The target is the DUF4864 domain-containing protein from Alphaproteobacteria, and the binder is an 80-residue minibinder.

Target sequence: MSVFCNPSYTTKNIQLWFVALAWISGCFITFDLSASDSEQGKVRAVIEAQIDAMAMDDWPKAYSYAAPSIRKRFGSPQYFRTMVLRGYKIVYRPRIVSFEGKKDFGDTPGYVFHMVGLDGKAARVAYFMVNDRDEGWRIAGVQLFAIKGKII

Starting binder sequence: DVEDLSEEEKLRKIVELLKEIFETQSEMYEIMEEAKTNPKLKRKFKRLFKRLEKLIKEIEKYPGYKGQGQFHYERLKKYL

Predicted complex (target, then binder):
């Protein structure tokens, strides 16, 4: 039987690919991996929907993708817009949005994207998410990281 | 205090504070895991956190910036 290629994160991450390969009948194509991939897909959809809403200048819709606690702190889509355009402009109509993967920042997972803004500057952008009981996945924080040796 | 500044001066200070906050947070996240086992980096992490607290206090003086960086502040505080 062929080697089981387990994409292990030897750092003891919880994303275990322990597919129940003990039953390698080939017919078990979609077990627990689909559930994990499905949640990541839902998270990415929310992030991409916010970027799309901002690109359409639909700031009330973009604001709605922020977590309730974030919305309470800003108080309005207008203040949210100001913060984005002054501090996170790379997420406003980026030229490139490329998902790089999930990374743990302490005990909090971050969804990391390589982005290139309209001005051609690149950064890695980590999205920190919460799964709100009433609203589903929402964006709780965003952190920009400069890219070392960046080529712009 | 803040009300004594011209609108242009307020904007300039806000932009600079945002840059410093983002840079401080970014550096803290970059060293966070290694700082768990490296005492030199742990001391640096704590110094950065104190700087972050000062910067947040300053930017919260401006209307619309209350709560700036609160999510990151609370996450990073757990690793002091």
């Amino acid at each position: 039987m062929s080697v089981f290629c387990n994409p292990s994160y030897t750092t003891k991450n919880i994303q275990l690919w322990f597919v129940a390969l003990a039953w390698i009948s080939g017919c078990f194509i979609t077990f627990d991996l689909s559930a994990s991939d499905s949640e990541q897909g839902k998270v990415r959809a929310v992030i991409e929907a916010q970027i799309d809403a901002m690109a359409m200048d639909d700031w009330p819709k973009a604001y709605s993708y922020a977590a309730p606690s974030i919305r309470k702190r800003f108080g309005s889509p207008q203040y949210f817009r100001t913060m984005v355009l002054r501090g996170y402009k790379i997420v406003y109509r980026p030229r490139i949005v490329s998902f790089e993967g999930k990374k743990d920042f302490g005990d909090t997972p971050g969804y990391v994207f390589h982005m290139v803004g309209l001005d051609g500057k690149a950064a890695r952008v980590a999205y920190f998410m919460v799964n709100d009981r009433d609203e589903g996945w929402r964006i709780a924080g965003v952190q920009l990281f400069a890219i070392k040796g960046k080529i712009i | 205090d803040v009300e004594d500044l011209s609108e242009e001066e307020k904007l300039r200070k806000i932009v600079e504070l945002l840059k410093e906050i983002f840079e401080t947070q970014s550096e803290m996240y970059e060293i966070m895991e290694e700082a768990k086992t490296n005492p030199k980096l742990k001391r640096k992490f704590k110094r950065l956190f104190k700087r972050l607290e000062k910067l947040i206090k300053e930017i919260e003086k401006y209307p619309g910036y209350k709560g700036q960086g609160q999510f990151h502040y609370e996450r990073l505080k757990k690793y002091l």

Everything said here about structure and binding, including how each candidate fares, comes from computation and not from measurement.

Q: The first candidate makes one change to the starting design, L11M, in helix 1 of the binder. What happens to the predicted binding?

A: Essentially nothing: the modelled interaction is about as strong as before, and the starting design stays the best so far. Both residues are nonpolar and similar in size, which may be why so little changes. Neither design is placed on the target with confidence, so no contact can be credited or blamed.

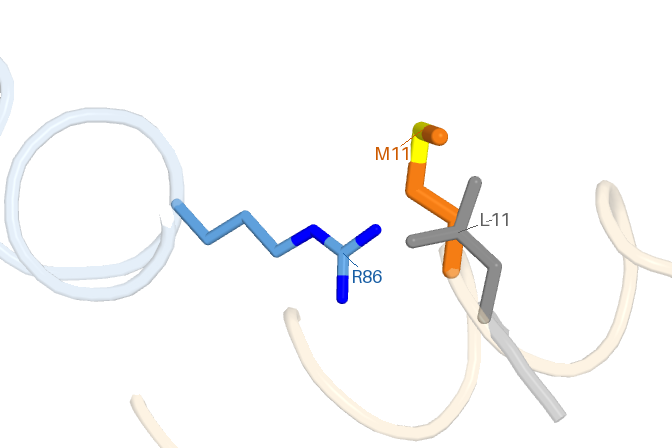
L11M in close-up, with the old side chain gray, the new one orange and the target's R86 blue. Dashes in these pictures mark polar contacts in a single prediction; only those that persist from model to model count as bonds in the text.

Q: The next candidate returns to the starting design and makes two changes, L18G + F71L. L18 is in helix 1 and F71 in helix 3. Does predicted affinity rise or fall?

A: It falls, so neither change is kept. Both remove nonpolar bulk, L18G nearly all of the side chain and F71L an aromatic ring, and that loss may be the cost. The placement is still uncertain, and the pair cannot show which change matters more.

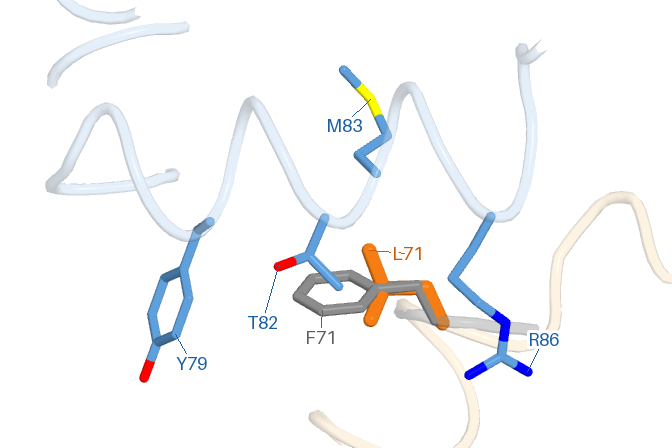
F71L in close-up, with the old binder laid onto the new pose and the target's Y79, T82, M83 and R86 drawn.

Q: K66R alters a loop residue of the starting design. How does this candidate compare?

A: It is computed to be neutral, and the starting design remains the best. Lysine and arginine are both long and positively charged, so a small effect is unsurprising. Without a trustworthy placement, the model cannot say whether residue 66 meets the target at all.

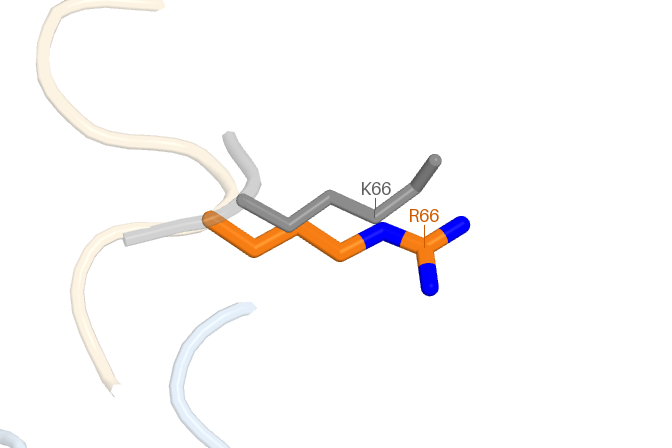
K66R in close-up, with no target residue close enough to be drawn.

Q: R75Q, in helix 3, replaces a long charged side chain of the starting design with a shorter, neutral one. What is the effect?

A: It is computed to be favorable, and R75Q is carried forward. The binder's Q75 now has a modelled hydrogen bond to the target's T108. Arginine's contacts in the old design are unknown, so the comparison is one-sided, but a neutral polar side chain appears to suit the polar threonine.

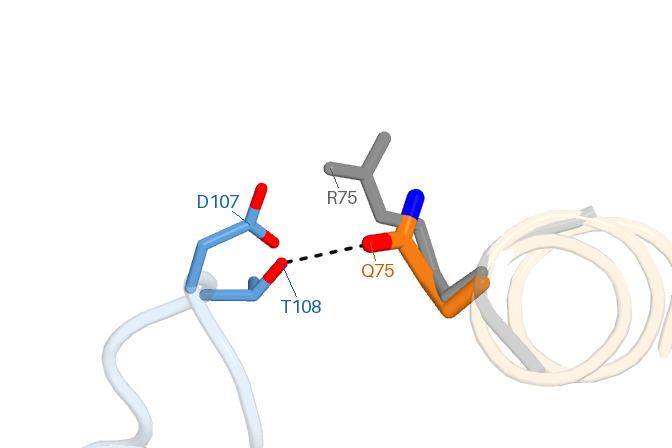
R75Q in close-up, with the target's D107 and T108 drawn.

Q: F71L is now tried alone, on the best design so far, which carries R75Q. What does the model predict?

A: Predicted affinity falls sharply, and F71 is retained. In the best design so far, its ring lies against the target's F128, A140 and G141. With leucine the binder loses its clear placement altogether. Leucine is nonpolar too, so the likely loss is the breadth and aromatic character of the ring.

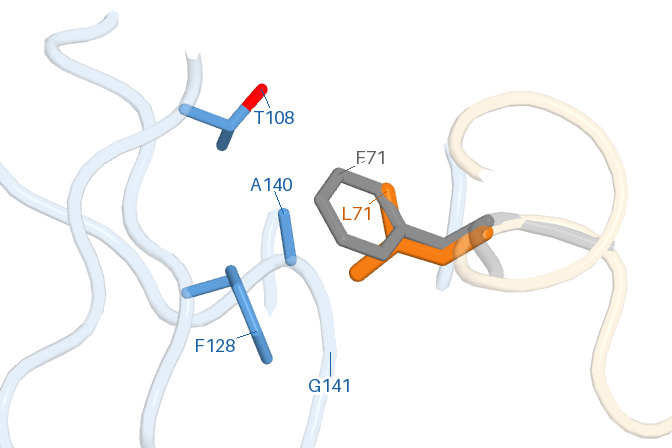
F71L in close-up, with the variant laid onto the earlier design's pose and the target's T108, F128, A140 and G141 drawn.

Q: F22N puts a small polar side chain in place of an aromatic one in helix 1. Is that favorable here?

A: Very much so: the modelled interaction becomes far stronger, and F22N joins R75Q in the best design so far. Residue 22 already had a hydrogen bond from its own backbone to the target's Q143, and it keeps it. The asparagine side chain adds hydrogen bonds to Q143 and to the backbone of L144, and also touches L144. Nearby, the binder's Q25 gains a hydrogen bond to Q143, while L18 and Y65 give up contact with M83. An amide side chain probably suits this polar stretch better than a phenyl ring does.

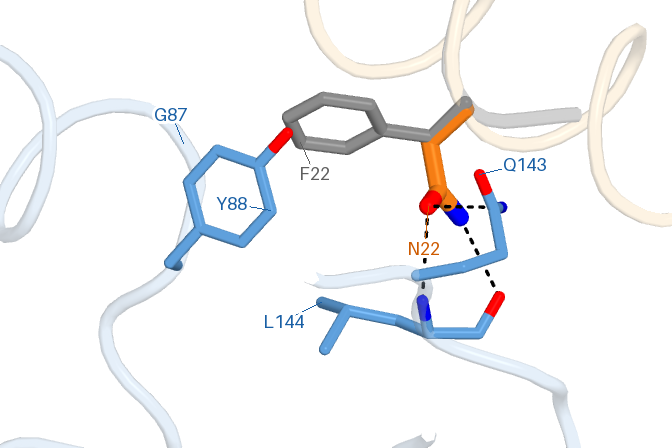
F22N in close-up, with the target's G87, Y88, Q143 and L144 drawn.

Q: Y29H swaps one ring for another further along helix 1. Does the smaller, more polar ring serve as well?

A: No, it is computed to be highly unfavorable, and Y29 stays. Tyrosine touches the target's F105, F128, Q143 and F145; histidine keeps all of these except F128. Elsewhere, Q25 loses its hydrogen bond to Q143, and Q75 touches T108 without hydrogen bonding to it. A likely reason is that histidine fills this mostly aromatic surface less well.

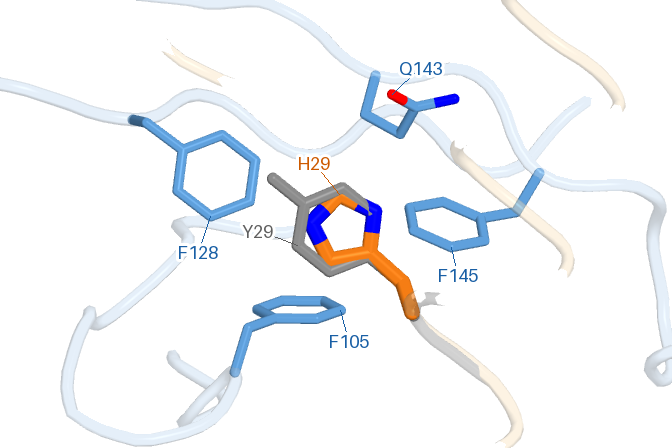
Y29H in close-up, with the target's F105, F128, Q143 and F145 drawn.

Q: Y65F takes only a hydroxyl group away from a loop residue. How much does that matter?

A: The modelled interaction gets weaker, so Y65 is kept. Its hydrogen bond to the target's R86 disappears, and phenylalanine rests against T82 and M83 instead. Those new contacts do not appear to make up for the lost polar one.

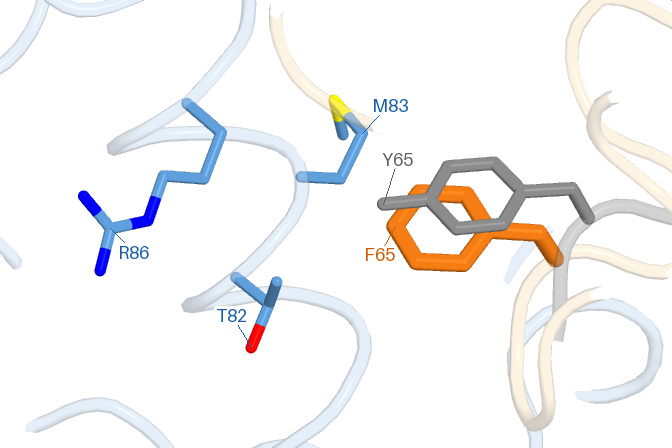
Y65F in close-up, with the target's T82, M83 and R86 drawn.

Q: Q25Y places a large aromatic residue in helix 1, one turn before Y29. What follows?

A: Predicted affinity drops a long way, and the best design so far is unchanged. Q25 has a hydrogen bond to the target's Q143; Y25 keeps only a marginal contact there. L18 and Y65 both gain contact with M83, yet the candidate still loses. The amide probably matches Q143 better than the bulkier ring.

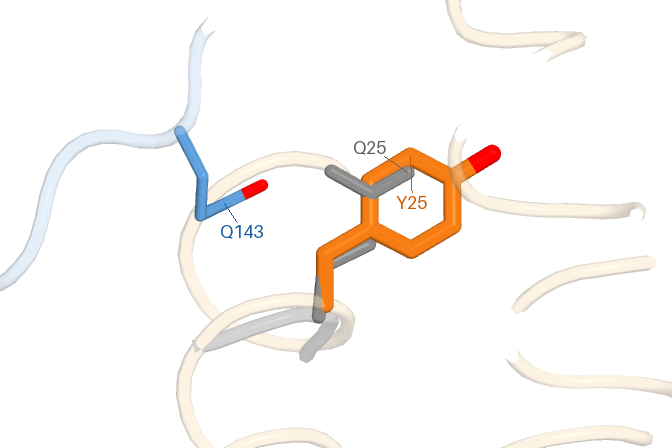
Q25Y in close-up, with the target's Q143 drawn.

Q: N22L + F71P changes helix 1 and helix 3 together. How does this candidate do?

A: It is computed to be far worse, and both changes are dropped. The model no longer settles on a clear placement. Leucine's side chain cannot form the hydrogen bonds that N22 makes to Q143 and the backbone of L144, and proline lacks the aromatic ring that meets F128, A140 and G141. Either loss could be serious, and the pair does not separate them.

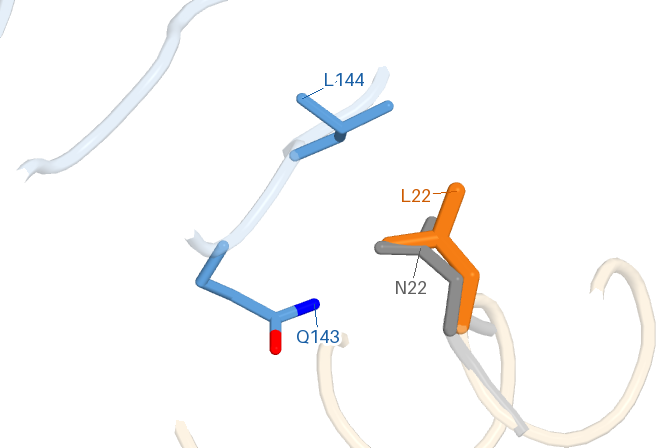
N22L in close-up, with the variant laid onto the earlier design's pose and the target's Q143 and L144 drawn.

Q: H72L, in helix 3, trades a polar ring for a nonpolar chain. Does the interface gain or lose?

A: It loses heavily in the prediction, and H72 remains. The histidine touches F128, G141 and Q143, and its side chain hydrogen bonds to the backbone of V142. Leucine cannot make that bond; it lies against F105, Q143 and F145 in a shifted pose, where Q25 also loses its bond to Q143. Losing the polar group is a plausible cause, though the shift changes much at once.

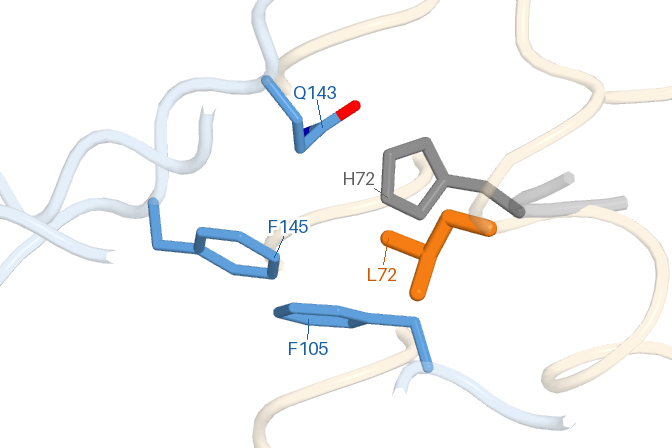
H72L in close-up, with the old binder laid onto the new pose and the target's F105, Q143 and F145 drawn.

Q: R43K exchanges one positive residue for another in helix 2. What changes?

A: Very little: the predicted binding is level, and the best design so far keeps R43. Neither side chain has a lasting contact with the target, which fits the flat result.

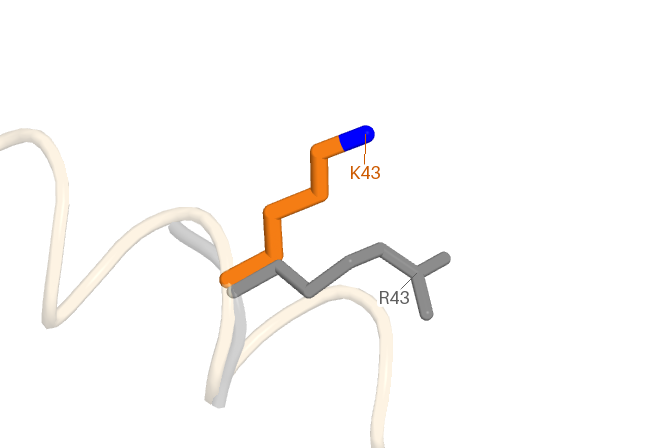
R43K in close-up, with no target residue close enough to be drawn.

Q: E30Y replaces an acidic residue in helix 1 with an aromatic one. Which way does the prediction move?

A: It hardly moves, so E30 stays. Glutamate rests against the target's F145, whereas tyrosine meets K150. The neighboring S26 gains hydrogen bonds to Q143 and to the backbone of L144. Why these additions bring no net benefit is not clear from the contacts.

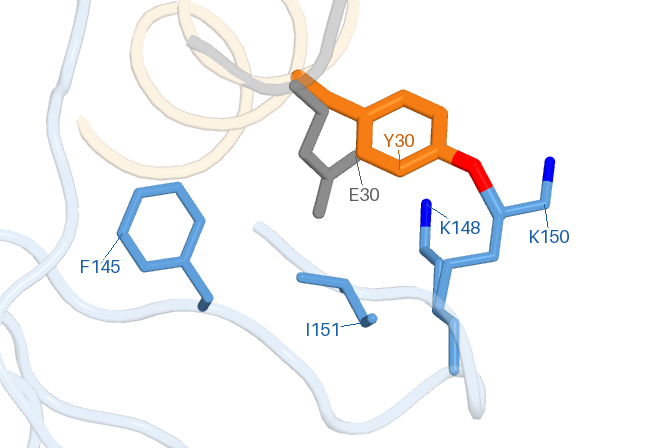
E30Y in close-up, with the target's F145, K148, K150 and I151 drawn.

Q: V15D + Y29Q makes two changes in helix 1, one bringing in a negative charge and the other removing an aromatic ring. What is the combined effect?

A: Strongly unfavorable by computation, and neither change is adopted. D15 does form a salt bridge with the target's R86, where V15 had only a slight contact. But Q29 no longer reaches F128 or Q143, and the hydrogen bonds from Y65 to R86 and from Q75 to T108 are lost. The poor result of Y29H makes the loss of tyrosine a reasonable suspect, but V15D is not tested alone.

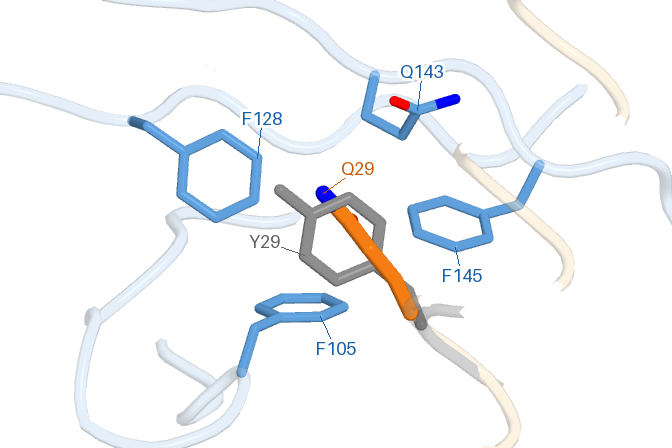
Y29Q in close-up, with the target's F105, F128, Q143 and F145 drawn.

Q: S26R puts a long, positively charged side chain where helix 1 has a small one. Can the site take it?

A: Apparently not: the modelled interaction becomes much weaker, and S26 is retained. Both residues touch the target's F145, and the only listed loss is H72's contact with Q143. That is little to explain so large a drop; arginine's size and charge beside an aromatic residue may contribute.

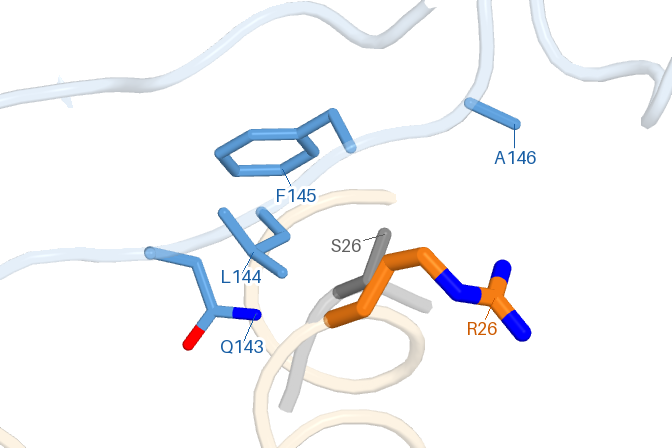
S26R in close-up, with the target's Q143, L144, F145 and A146 drawn.

Q: V15W + F71Y enlarges a residue in helix 1 and adds a hydroxyl group to the ring in helix 3. How does the pair fare?

A: Predicted affinity falls steeply, and both changes are left behind. The contacts do not say why: W15 still has only a slight contact with R86, and Y71 still meets F128, A140 and G141. Tryptophan's bulk or the added hydroxyl could be at fault, and nothing here tells them apart.

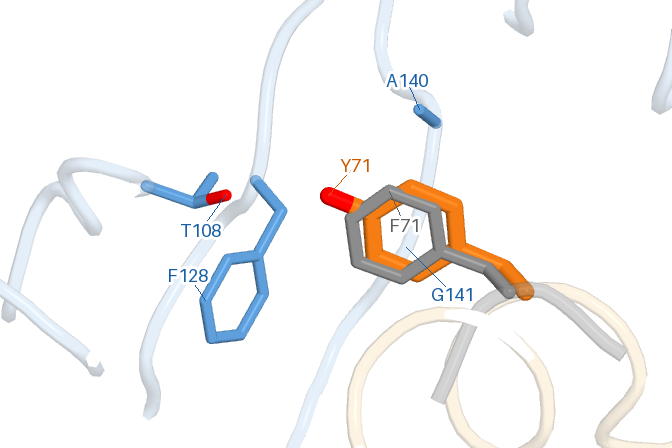
F71Y in close-up, with the target's T108, F128, A140 and G141 drawn.

Q: L11D + Q68F adds a negative charge in helix 1 and an aromatic ring in the loop before helix 3. What does the model make of it?

A: It is computed to be favorable, and both changes enter the best design so far. L11 touched the target's R86 through nonpolar contact; D11 forms a salt bridge with it, a natural match of opposite charges. Q68 had only a marginal contact with M83, while F68 rests against both M83 and Y88. I14 also gains contact with R86, and F71 loses G141. The gain belongs to the pair, since neither change is tested alone.

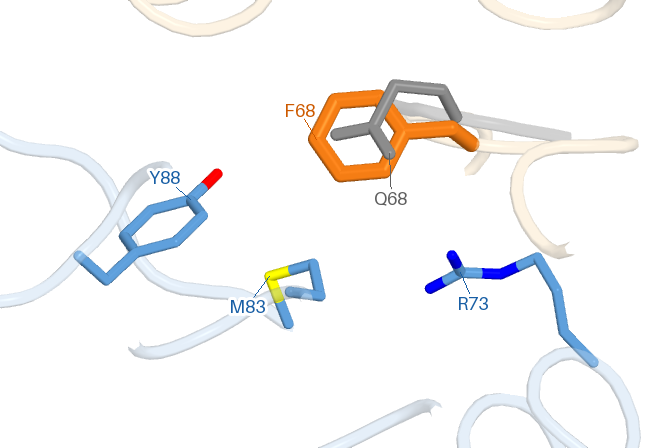
Q68F in close-up, with the target's R73, M83 and Y88 drawn.

Q: E30Y is tried again, now on the design carrying L11D + Q68F. Does the new setting alter its effect?

A: No, the predicted binding is again about equal, and E30 is kept. This time Y30 has no lasting contact with the target, and E30's contact with F145 is gone. Y29 loses F128 and H72 loses G141, while Y65 gains M83 and the backbone of G67 gains a hydrogen bond to R73. These gains and losses may roughly cancel.

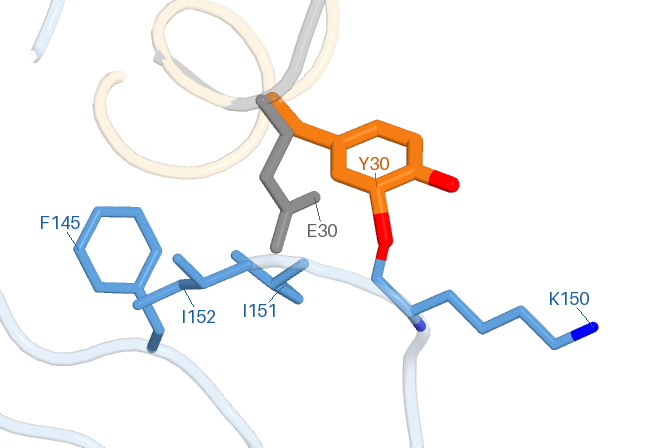
E30Y in close-up, with the target's F145, K150, I151 and I152 drawn.

Q: Which design is the overall best, and what does it carry?

A: It is the one with R75Q, F22N and L11D + Q68F, predicted to bind far better than the starting design and placed on the target with confidence.

Final binder sequence: DVEDLSEEEKDRKIVELLKEINETQSEMYEIMEEAKTNPKLKRKFKRLFKRLEKLIKEIEKYPGYKGFGQFHYEQLKKYL

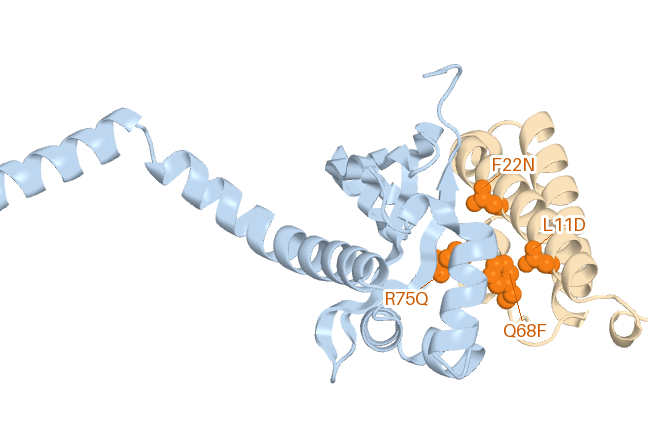
The whole final complex, with the target pale blue, the binder pale orange and the side chains that differ from the start shown as orange spheres.

Q: What does this target want from a binder?

A: The predictions favor a polar, hydrogen-bonding side chain facing Q143 and L144: asparagine at 22 and glutamine at 25, where a tyrosine does badly. Close by, they favor aromatic rings against the target's nonpolar surface. Y29 serves F105, F128 and F145, and F71 serves F128 and A140; every replacement tried at either position, alone or in a pair, scores lower. H72 should keep its ring and its hydrogen bond to the backbone of V142, and position 26 should stay small.

At the edge formed by M83, R86 and Y88, the predictions favor Y65, which hydrogen bonds to R86. They also favor an acidic residue at 11 with an aromatic one at 68, though that evidence comes from the two together. A neutral polar residue at 75 suits T108. Position 30 tolerates both glutamate and tyrosine, and position 43 accepts either positive residue. Position 15 is unresolved, because it changes only alongside Y29 or F71. What to avoid is trimming the rings at 29 and 71, giving up the polar groups at 22, 25, 65 and 72, or placing a long charged chain at 26.